The binder, a nanobody, covers a mostly helical surface of threonyl-tRNA synthetase from Alphaproteobacteria, where exposed valines lie among polar and charged side chains. All structures and outcomes here are computed rather than measured, with each mutation judged by how a model rates the predicted interface.

The target, possibly a single domain of the enzyme: MITGPLCRAARALVEWPRDHLANVSGVNVEAIADFEMRKLDPGVEARVKLQHALEQGGALFLPEGNDGLGVRLKFRQRDVRQINRLENEGGPVGEDDI

The starting nanobody: QVQLVESGGGLVQAGGSLRLSCAASGSSISLYTVGWYRQAPGKQRDFLAVIFSSGSTEYADSVKGRFTISRDNAKNTAYLQMNSLKVEDTAVYYCAALDGNSFLFAYWGQGTQVTVSS

In silico complex, binder last:
Amino acid sequence: MITGPLCRAARALVEWPRDHLANVSGVNVEAIADFEMRKLDPGVEARVKLQHALEQGGALFLPEGNDGLGVRLKFRQRDVRQINRLENEGGPVGEDDI
Amino acid sequence: QVQLVESGGGLVQAGGSLRLSCAASGSSISLYTVGWYRQAPGKQRDFLAVIFSSGSTEYADSVKGRFTISRDNAKNTAYLQMNSLKVEDTAVYYCAALDGNSFLFAYWGQGTQVTVSS
Repeated sequence: MITGPLCRAARALVEWPRDHLANVSGVNVEAIADFEMRKLDPGVEARVKLQHALEQGGALFLPEGNDGLGVRLKFRQRDVRQINRLENEGGPVGEDDI
Repeated sequence: QVQLVESGGGLVQAGGSLRLSCAASGSSISLYTVGWYRQAPGKQRDFLAVIFSSGSTEYADSVKGRFTISRDNAKNTAYLQMNSLKVEDTAVYYCAALDGNSFLFAYWGQGTQVTVSS
């Protein structure tokens, strides 16, 4: 399941500021910040919501079956002709703290 | 937009097994993150298991190793296989889905009763 560091990595990959993740996941922005800094686990339901939102935004959380954790961008299932019909890039893009 | 119906609950002796089904209609279940939850009388609803649209799964510690979540996209159905059932597993079991298009909306089934007798 998503960890704080994986949450920050996934946000970077999908180019989401933290407040955008908060808006689309319904998880409070301060809770996301605390989670990403490994200060406080927001609970399993919040972690499910964050992972769900980030996967819908284009992140793919890798299975733990090979002793590794990671996140990557989904390869677009369609031609990248840039027709924006199935883009998971619909969220805002902006500067964010790292 | 998705409707969920749980089935497969019932009475079972401790140590037994049940498989719950969460049949989806109105949309493909493969587009959703699907979770199983339960609620015993007078208690809060507990998370049990989740399967993400990617196929990744996670479990609550209390059921890890005993319960398995899965889905069959051809049947548009998610499953919870429950083994080594204990009396403490007695509850109403719910499936829920998180929609990728609305992010915040969870769709819930009406629940199915599981009763474990000793």

Numbering runs sequentially along each chain, with no antibody scheme. At the outset, binder Thr33 in CDR1 and Leu98 in CDR3 meet target His52. In CDR2, binder Phe52 lies across target Val48, Gln51 and Glu55, while binder Glu58 reaches target Met1.

The first mutant, p.Leu98Gln/p.Leu104Met, ranks far worse than the start. Binder Leu98 originally rests on target His52, and binder Leu104 grazes target residues Asn23 to Gly26. The mutant cannot be placed reliably, so no new contacts show which mutation is responsible.

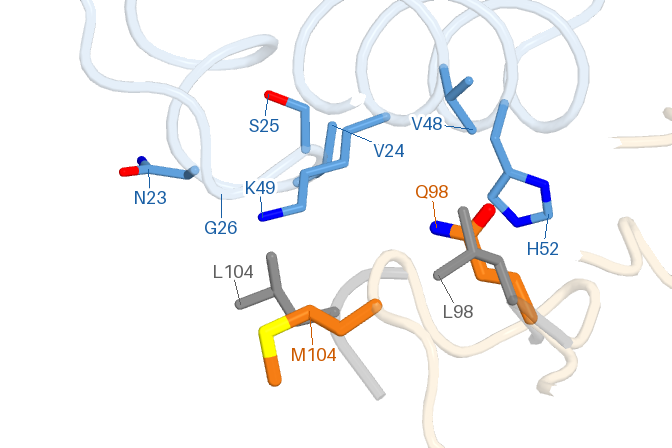
Mutations p.Leu98Gln/p.Leu104Met near target Val24, Ser25 and His52, with old side chains gray, new ones orange and target residues blue. Throughout, dashed lines are the polar contacts of just the one model drawn; the text counts only contacts that most of the models share.

With p.Ser53Thr/p.Gly100Leu, the modelled interaction is essentially unchanged. Both positions previously just brush the target. Now binder Thr53 hydrogen-bonds to target Gln56, and binder Leu100 covers target His52, Ala53 and Gln56. Binder Phe103 leaves those last two residues, so gains and losses may cancel. The start remains the working design.

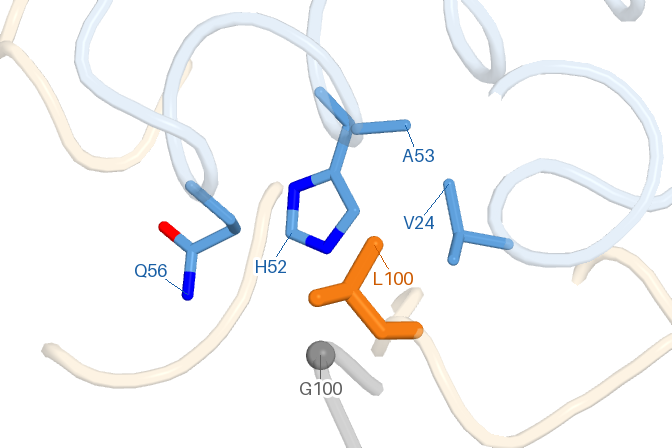
Mutation p.Gly100Leu by target His52, Ala53 and Gln56, with the old binder laid onto the new pose.

The pair p.Val50Glu/p.Glu58Tyr is predicted to impair binding severely. Beforehand, binder Val50 touches target Val48, and binder Glu58 hydrogen-bonds to the backbone of target Met1. Afterwards, no dependable pose emerges. A charge against valine is plausibly costly, though neither mutation is tested alone.

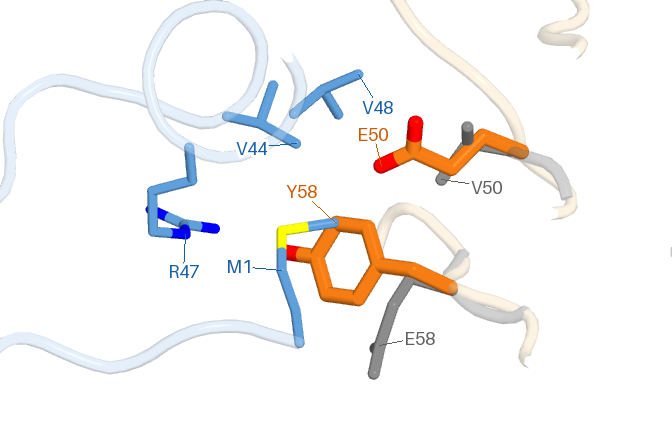
Mutations p.Val50Glu/p.Glu58Tyr on the earlier pose, near target Met1, Val44 and Val48.

Under p.Phe52Tyr/p.Leu98Ser, the modelled interaction gets much weaker. One mutation adds a hydroxyl to the ring lying on target Val48, Gln51 and Glu55, and the other shortens the side chain on target His52. Either could disturb packing, but the mutant's position is too uncertain to tell.

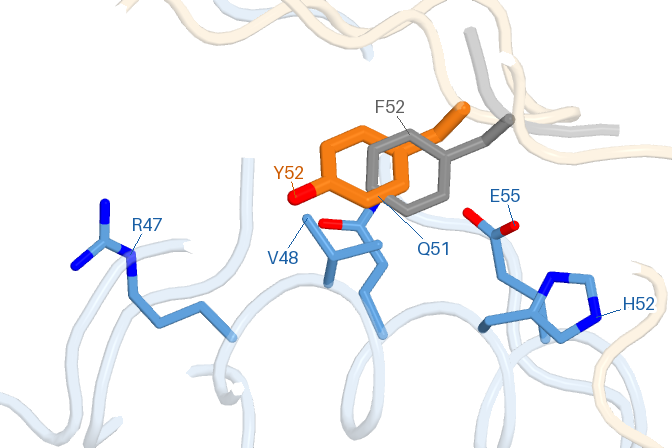
Mutation p.Phe52Tyr beside target Val48, Gln51 and Glu55.

Mutant p.Glu58Trp ranks better and becomes the working design. Tryptophan gives up glutamate's hydrogen bond to the target backbone, but stays against target Met1 and also reaches Val44. The pose shifts, bringing binder Phe52 to target Met1 and taking binder Phe103 off target Val24, Ala53 and Gln56. A broad ring probably suits the nonpolar methionine and valine better than a carboxylate does.

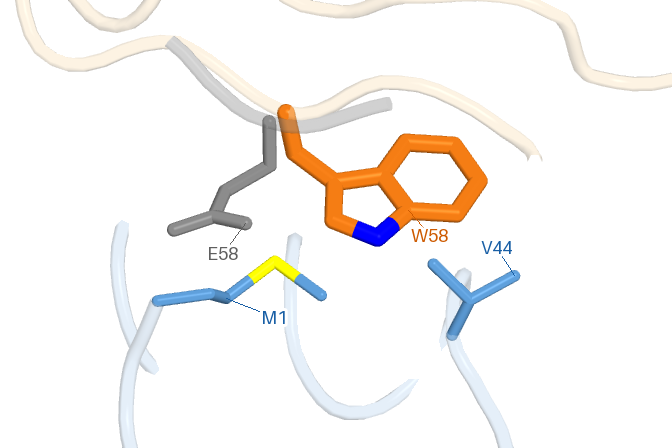
Mutation p.Glu58Trp with target Met1 and Val44.

For p.Phe52Ile/p.Leu98Glu, the modelled interaction is far weaker than in the new working design. A branched chain replaces the ring spanning target Met1, Val48, Gln51 and Glu55, and an acid replaces the leucine on target His52. Without a trustworthy pose, lost packing is only a possible explanation.

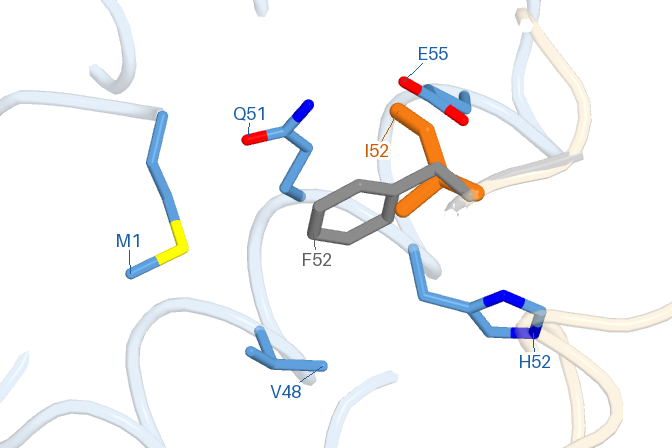
Mutation p.Phe52Ile on the earlier pose, near target Val48, Gln51 and Glu55.

Together, p.Leu98Tyr/p.Phe103Lys are predicted to improve binding, and both are carried forward. Where leucine meets target His52, binder Tyr98 also lies against target Lys49, perhaps because its ring can span the histidine and the lysine's hydrocarbon stem. Binder position 103 leaves target Ser25 and Gly26 and finds no lasting partner. Elsewhere, binder Ser56 gains a hydrogen bond to target Gln51, and binder Leu104 settles on target Glu45 and Val48. This comparison alone cannot divide the credit.

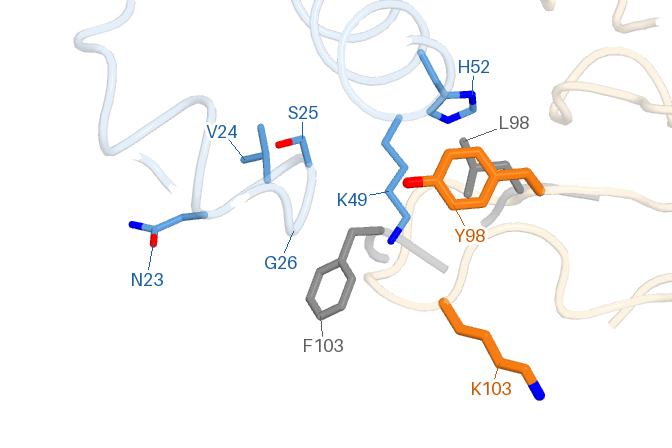
Mutations p.Leu98Tyr/p.Phe103Lys with target Ser25, Gly26, Lys49 and His52.

Next, p.Ser56Asn/p.Tyr98Trp ranks worse. Binder position 56 switches its hydrogen bond from target Gln51 to the backbone of target Phe61. Binder Trp98 keeps tyrosine's partners and adds target Val48, but the pose shifts and binder Phe47 and Leu104 both lose that valine. The larger ring may displace its neighbours, although the asparagine could also matter.

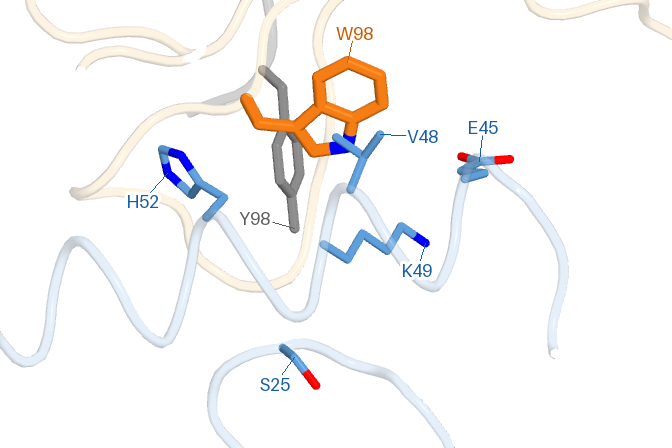
Mutation p.Tyr98Trp beside target Val48, Lys49 and His52.

On its own, p.Phe52Ser makes the modelled interaction much weaker. Serine is too small to replace the ring across target Val48, Gln51 and Glu55, and no convincing pose remains. This suggests that the phenylalanine anchors the interface.

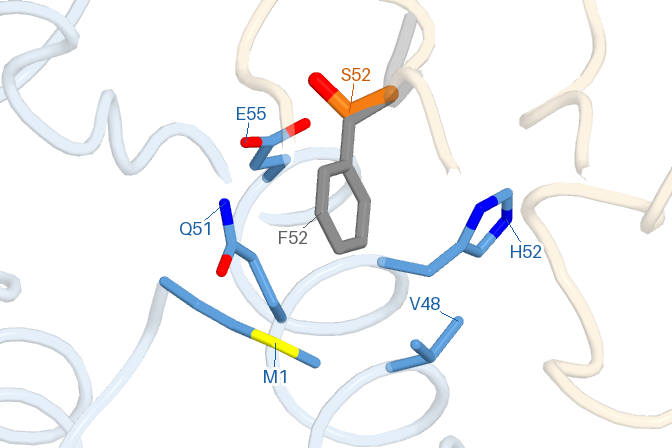
Mutation p.Phe52Ser on the earlier pose, facing target Val48, Gln51 and Glu55.

The reversion p.Tyr98Leu is predicted to impair binding. Leucine still touches target Lys49 and His52, but binder Ser56 loses its hydrogen bond to target Gln51. Because binder Lys103 stays in place, this isolates a benefit of tyrosine, possibly in how it seats the rest of the binder.

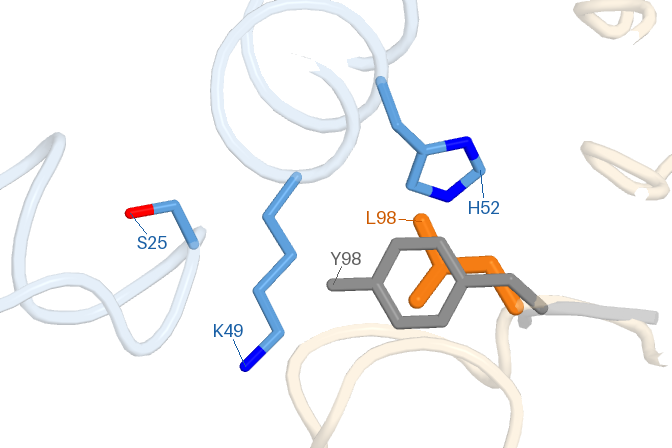
Mutation p.Tyr98Leu with target Ser25, Lys49 and His52.

Another reversion, p.Trp58Glu, ranks far worse. Glutamate keeps target Met1 but misses Val44, and binder Phe47 loses target Val48. This supports the inference that the patch favors broad nonpolar coverage.

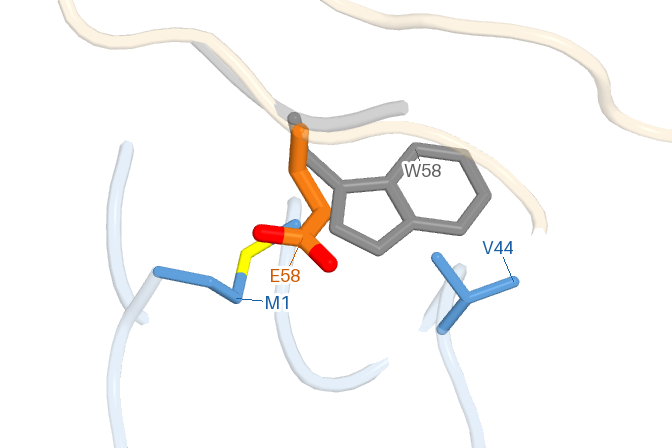
Mutation p.Trp58Glu beside target Met1 and Val44.

With p.Phe52Val/p.Leu104Arg, the modelled interaction weakens sharply. In a shifted pose, binder Val52 touches target Met1 instead of Val48, Gln51 and Glu55. Binder Arg104 has no stable partner, whereas leucine lies on target Glu45, Val48 and Lys49. Either loss of packing could account for the drop.

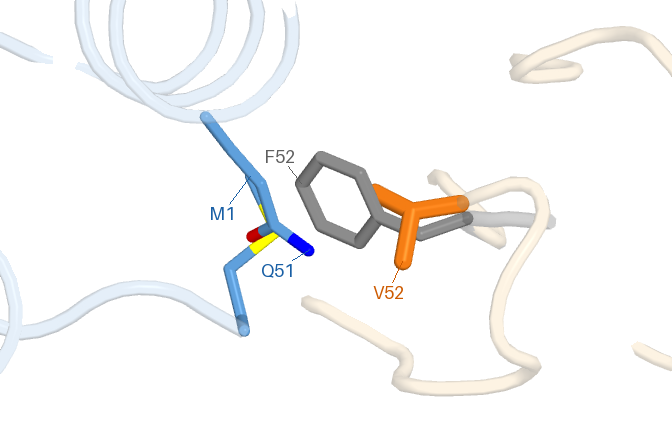
Mutation p.Phe52Val near target Met1 and Gln51, with the old binder laid onto the new pose.

Mutant p.Tyr98Asn is predicted to impair binding greatly. Asparagine only skims target Lys49 and His52, and the hydrogen bond from binder Ser56 to target Gln51 disappears. A short polar amide seems unable to fill the ring's place.

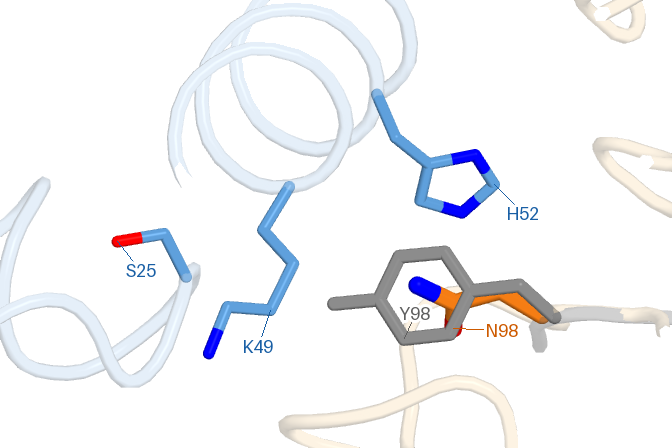
Mutation p.Tyr98Asn facing target Ser25, Lys49 and His52.

At the same position, p.Tyr98Ala ranks far worse than the working design. Alanine retains target His52 but loses Lys49. Binder Thr33 and the backbone of binder Asp99 gain contacts with that histidine, apparently too little to make up for the missing ring.

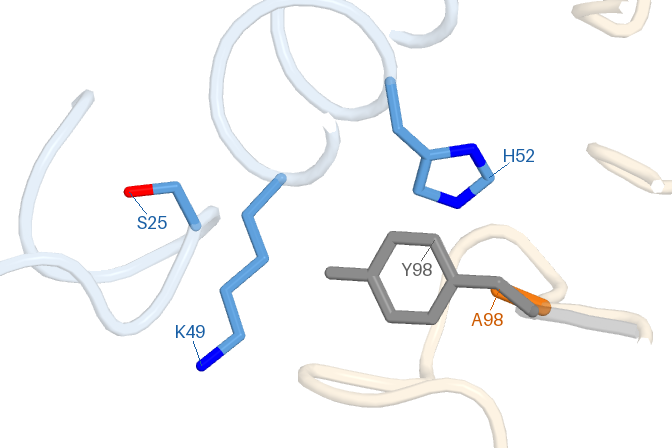
Mutation p.Tyr98Ala near target Ser25, Lys49 and His52.

The modelled interaction of p.Thr33Ile/p.Ser54Gln is much weaker. Binder Ile33 trades threonine's hydrogen bond to target His52 for packing against that residue and target Val48. Binder Gln54 replaces serine's hydrogen bond to target Glu55 with one to its backbone, and reaches target Lys74. Meanwhile, binder Trp58 loses target Val44, and binder Phe47 loses target Val48. The added bulk may unseat these contacts, though the two mutations are not separated.

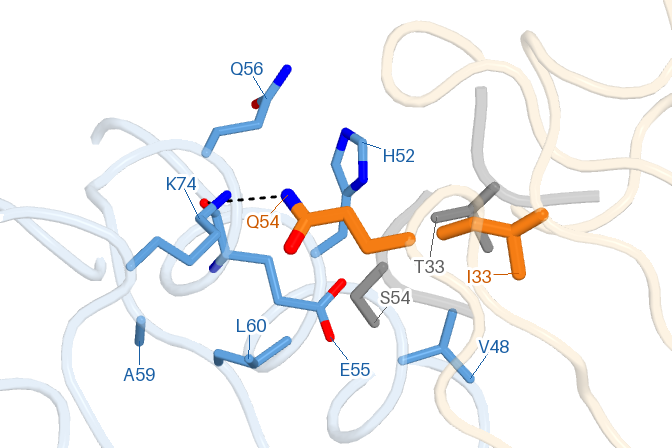
Mutations p.Thr33Ile/p.Ser54Gln with target Val48, His52, Glu55 and Lys74.

Mutant p.Ser53Val/p.Ser102Asn ranks about level with the working design and is not kept. Binder position 53 loses a hydrogen bond to target Gln56, while binder position 102, previously without a steady partner, brushes target Ser25 and Lys49. The bond from binder Ser56 to target Gln51 also goes, suggesting that neither hydrogen bond is essential.

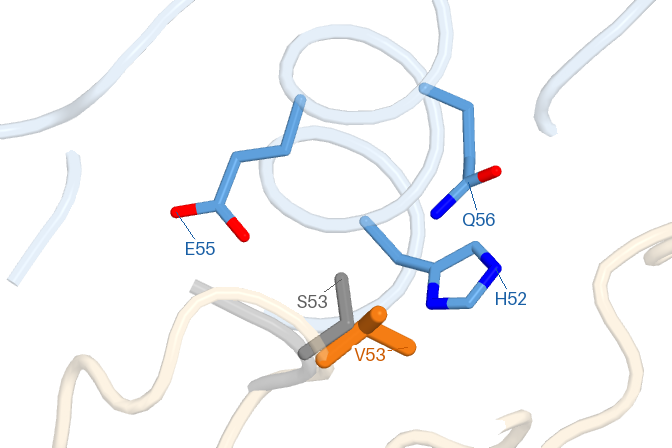
Mutation p.Ser53Val beside target His52, Glu55 and Gln56.

The best design overall is p.Glu58Trp/p.Leu98Tyr/p.Phe103Lys, which ranks far better than the start and has a confidently predicted interface.

Its sequence: QVQLVESGGGLVQAGGSLRLSCAASGSSISLYTVGWYRQAPGKQRDFLAVIFSSGSTWYADSVKGRFTISRDNAKNTAYLQMNSLKVEDTAVYYCAAYDGNSKLFAYWGQGTQVTVSS

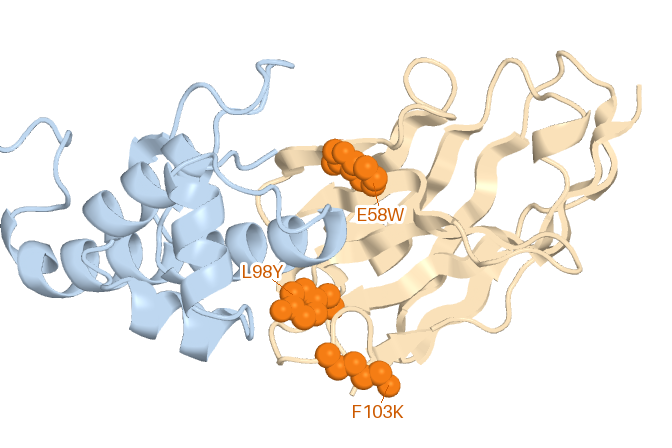
The final complex, with the target pale blue, the binder pale orange and side chains that differ from the start as orange spheres.

Against this target, the predictions favor an interface carried by aromatic side chains: binder Phe52 across target Val48, Gln51 and Glu55, binder Trp58 over target Met1 and Val44, and binder Tyr98 against target Lys49 and His52. Nonpolar binder Phe47, Val50 and Leu104 complete the cover of target Val48. Small hydroxyl-bearing residues at binder positions 33 and 54 hydrogen-bond to target His52 and Glu55 and appear worth keeping. Binder positions 53, 100 and 102 seem more tolerant, and binder Lys103 has no demonstrated benefit of its own.

The clearest things to avoid in the binder are serine at position 52, glutamate at 58 and small residues at 98, where even leucine falls short of tyrosine. Evidence from paired mutations alone also cautions against other replacements of Phe52, charges at 50 or 104, and extra bulk at 33, 54 or 98. Added contacts do not guarantee stronger predicted binding, particularly when existing ones on the target's valines are lost.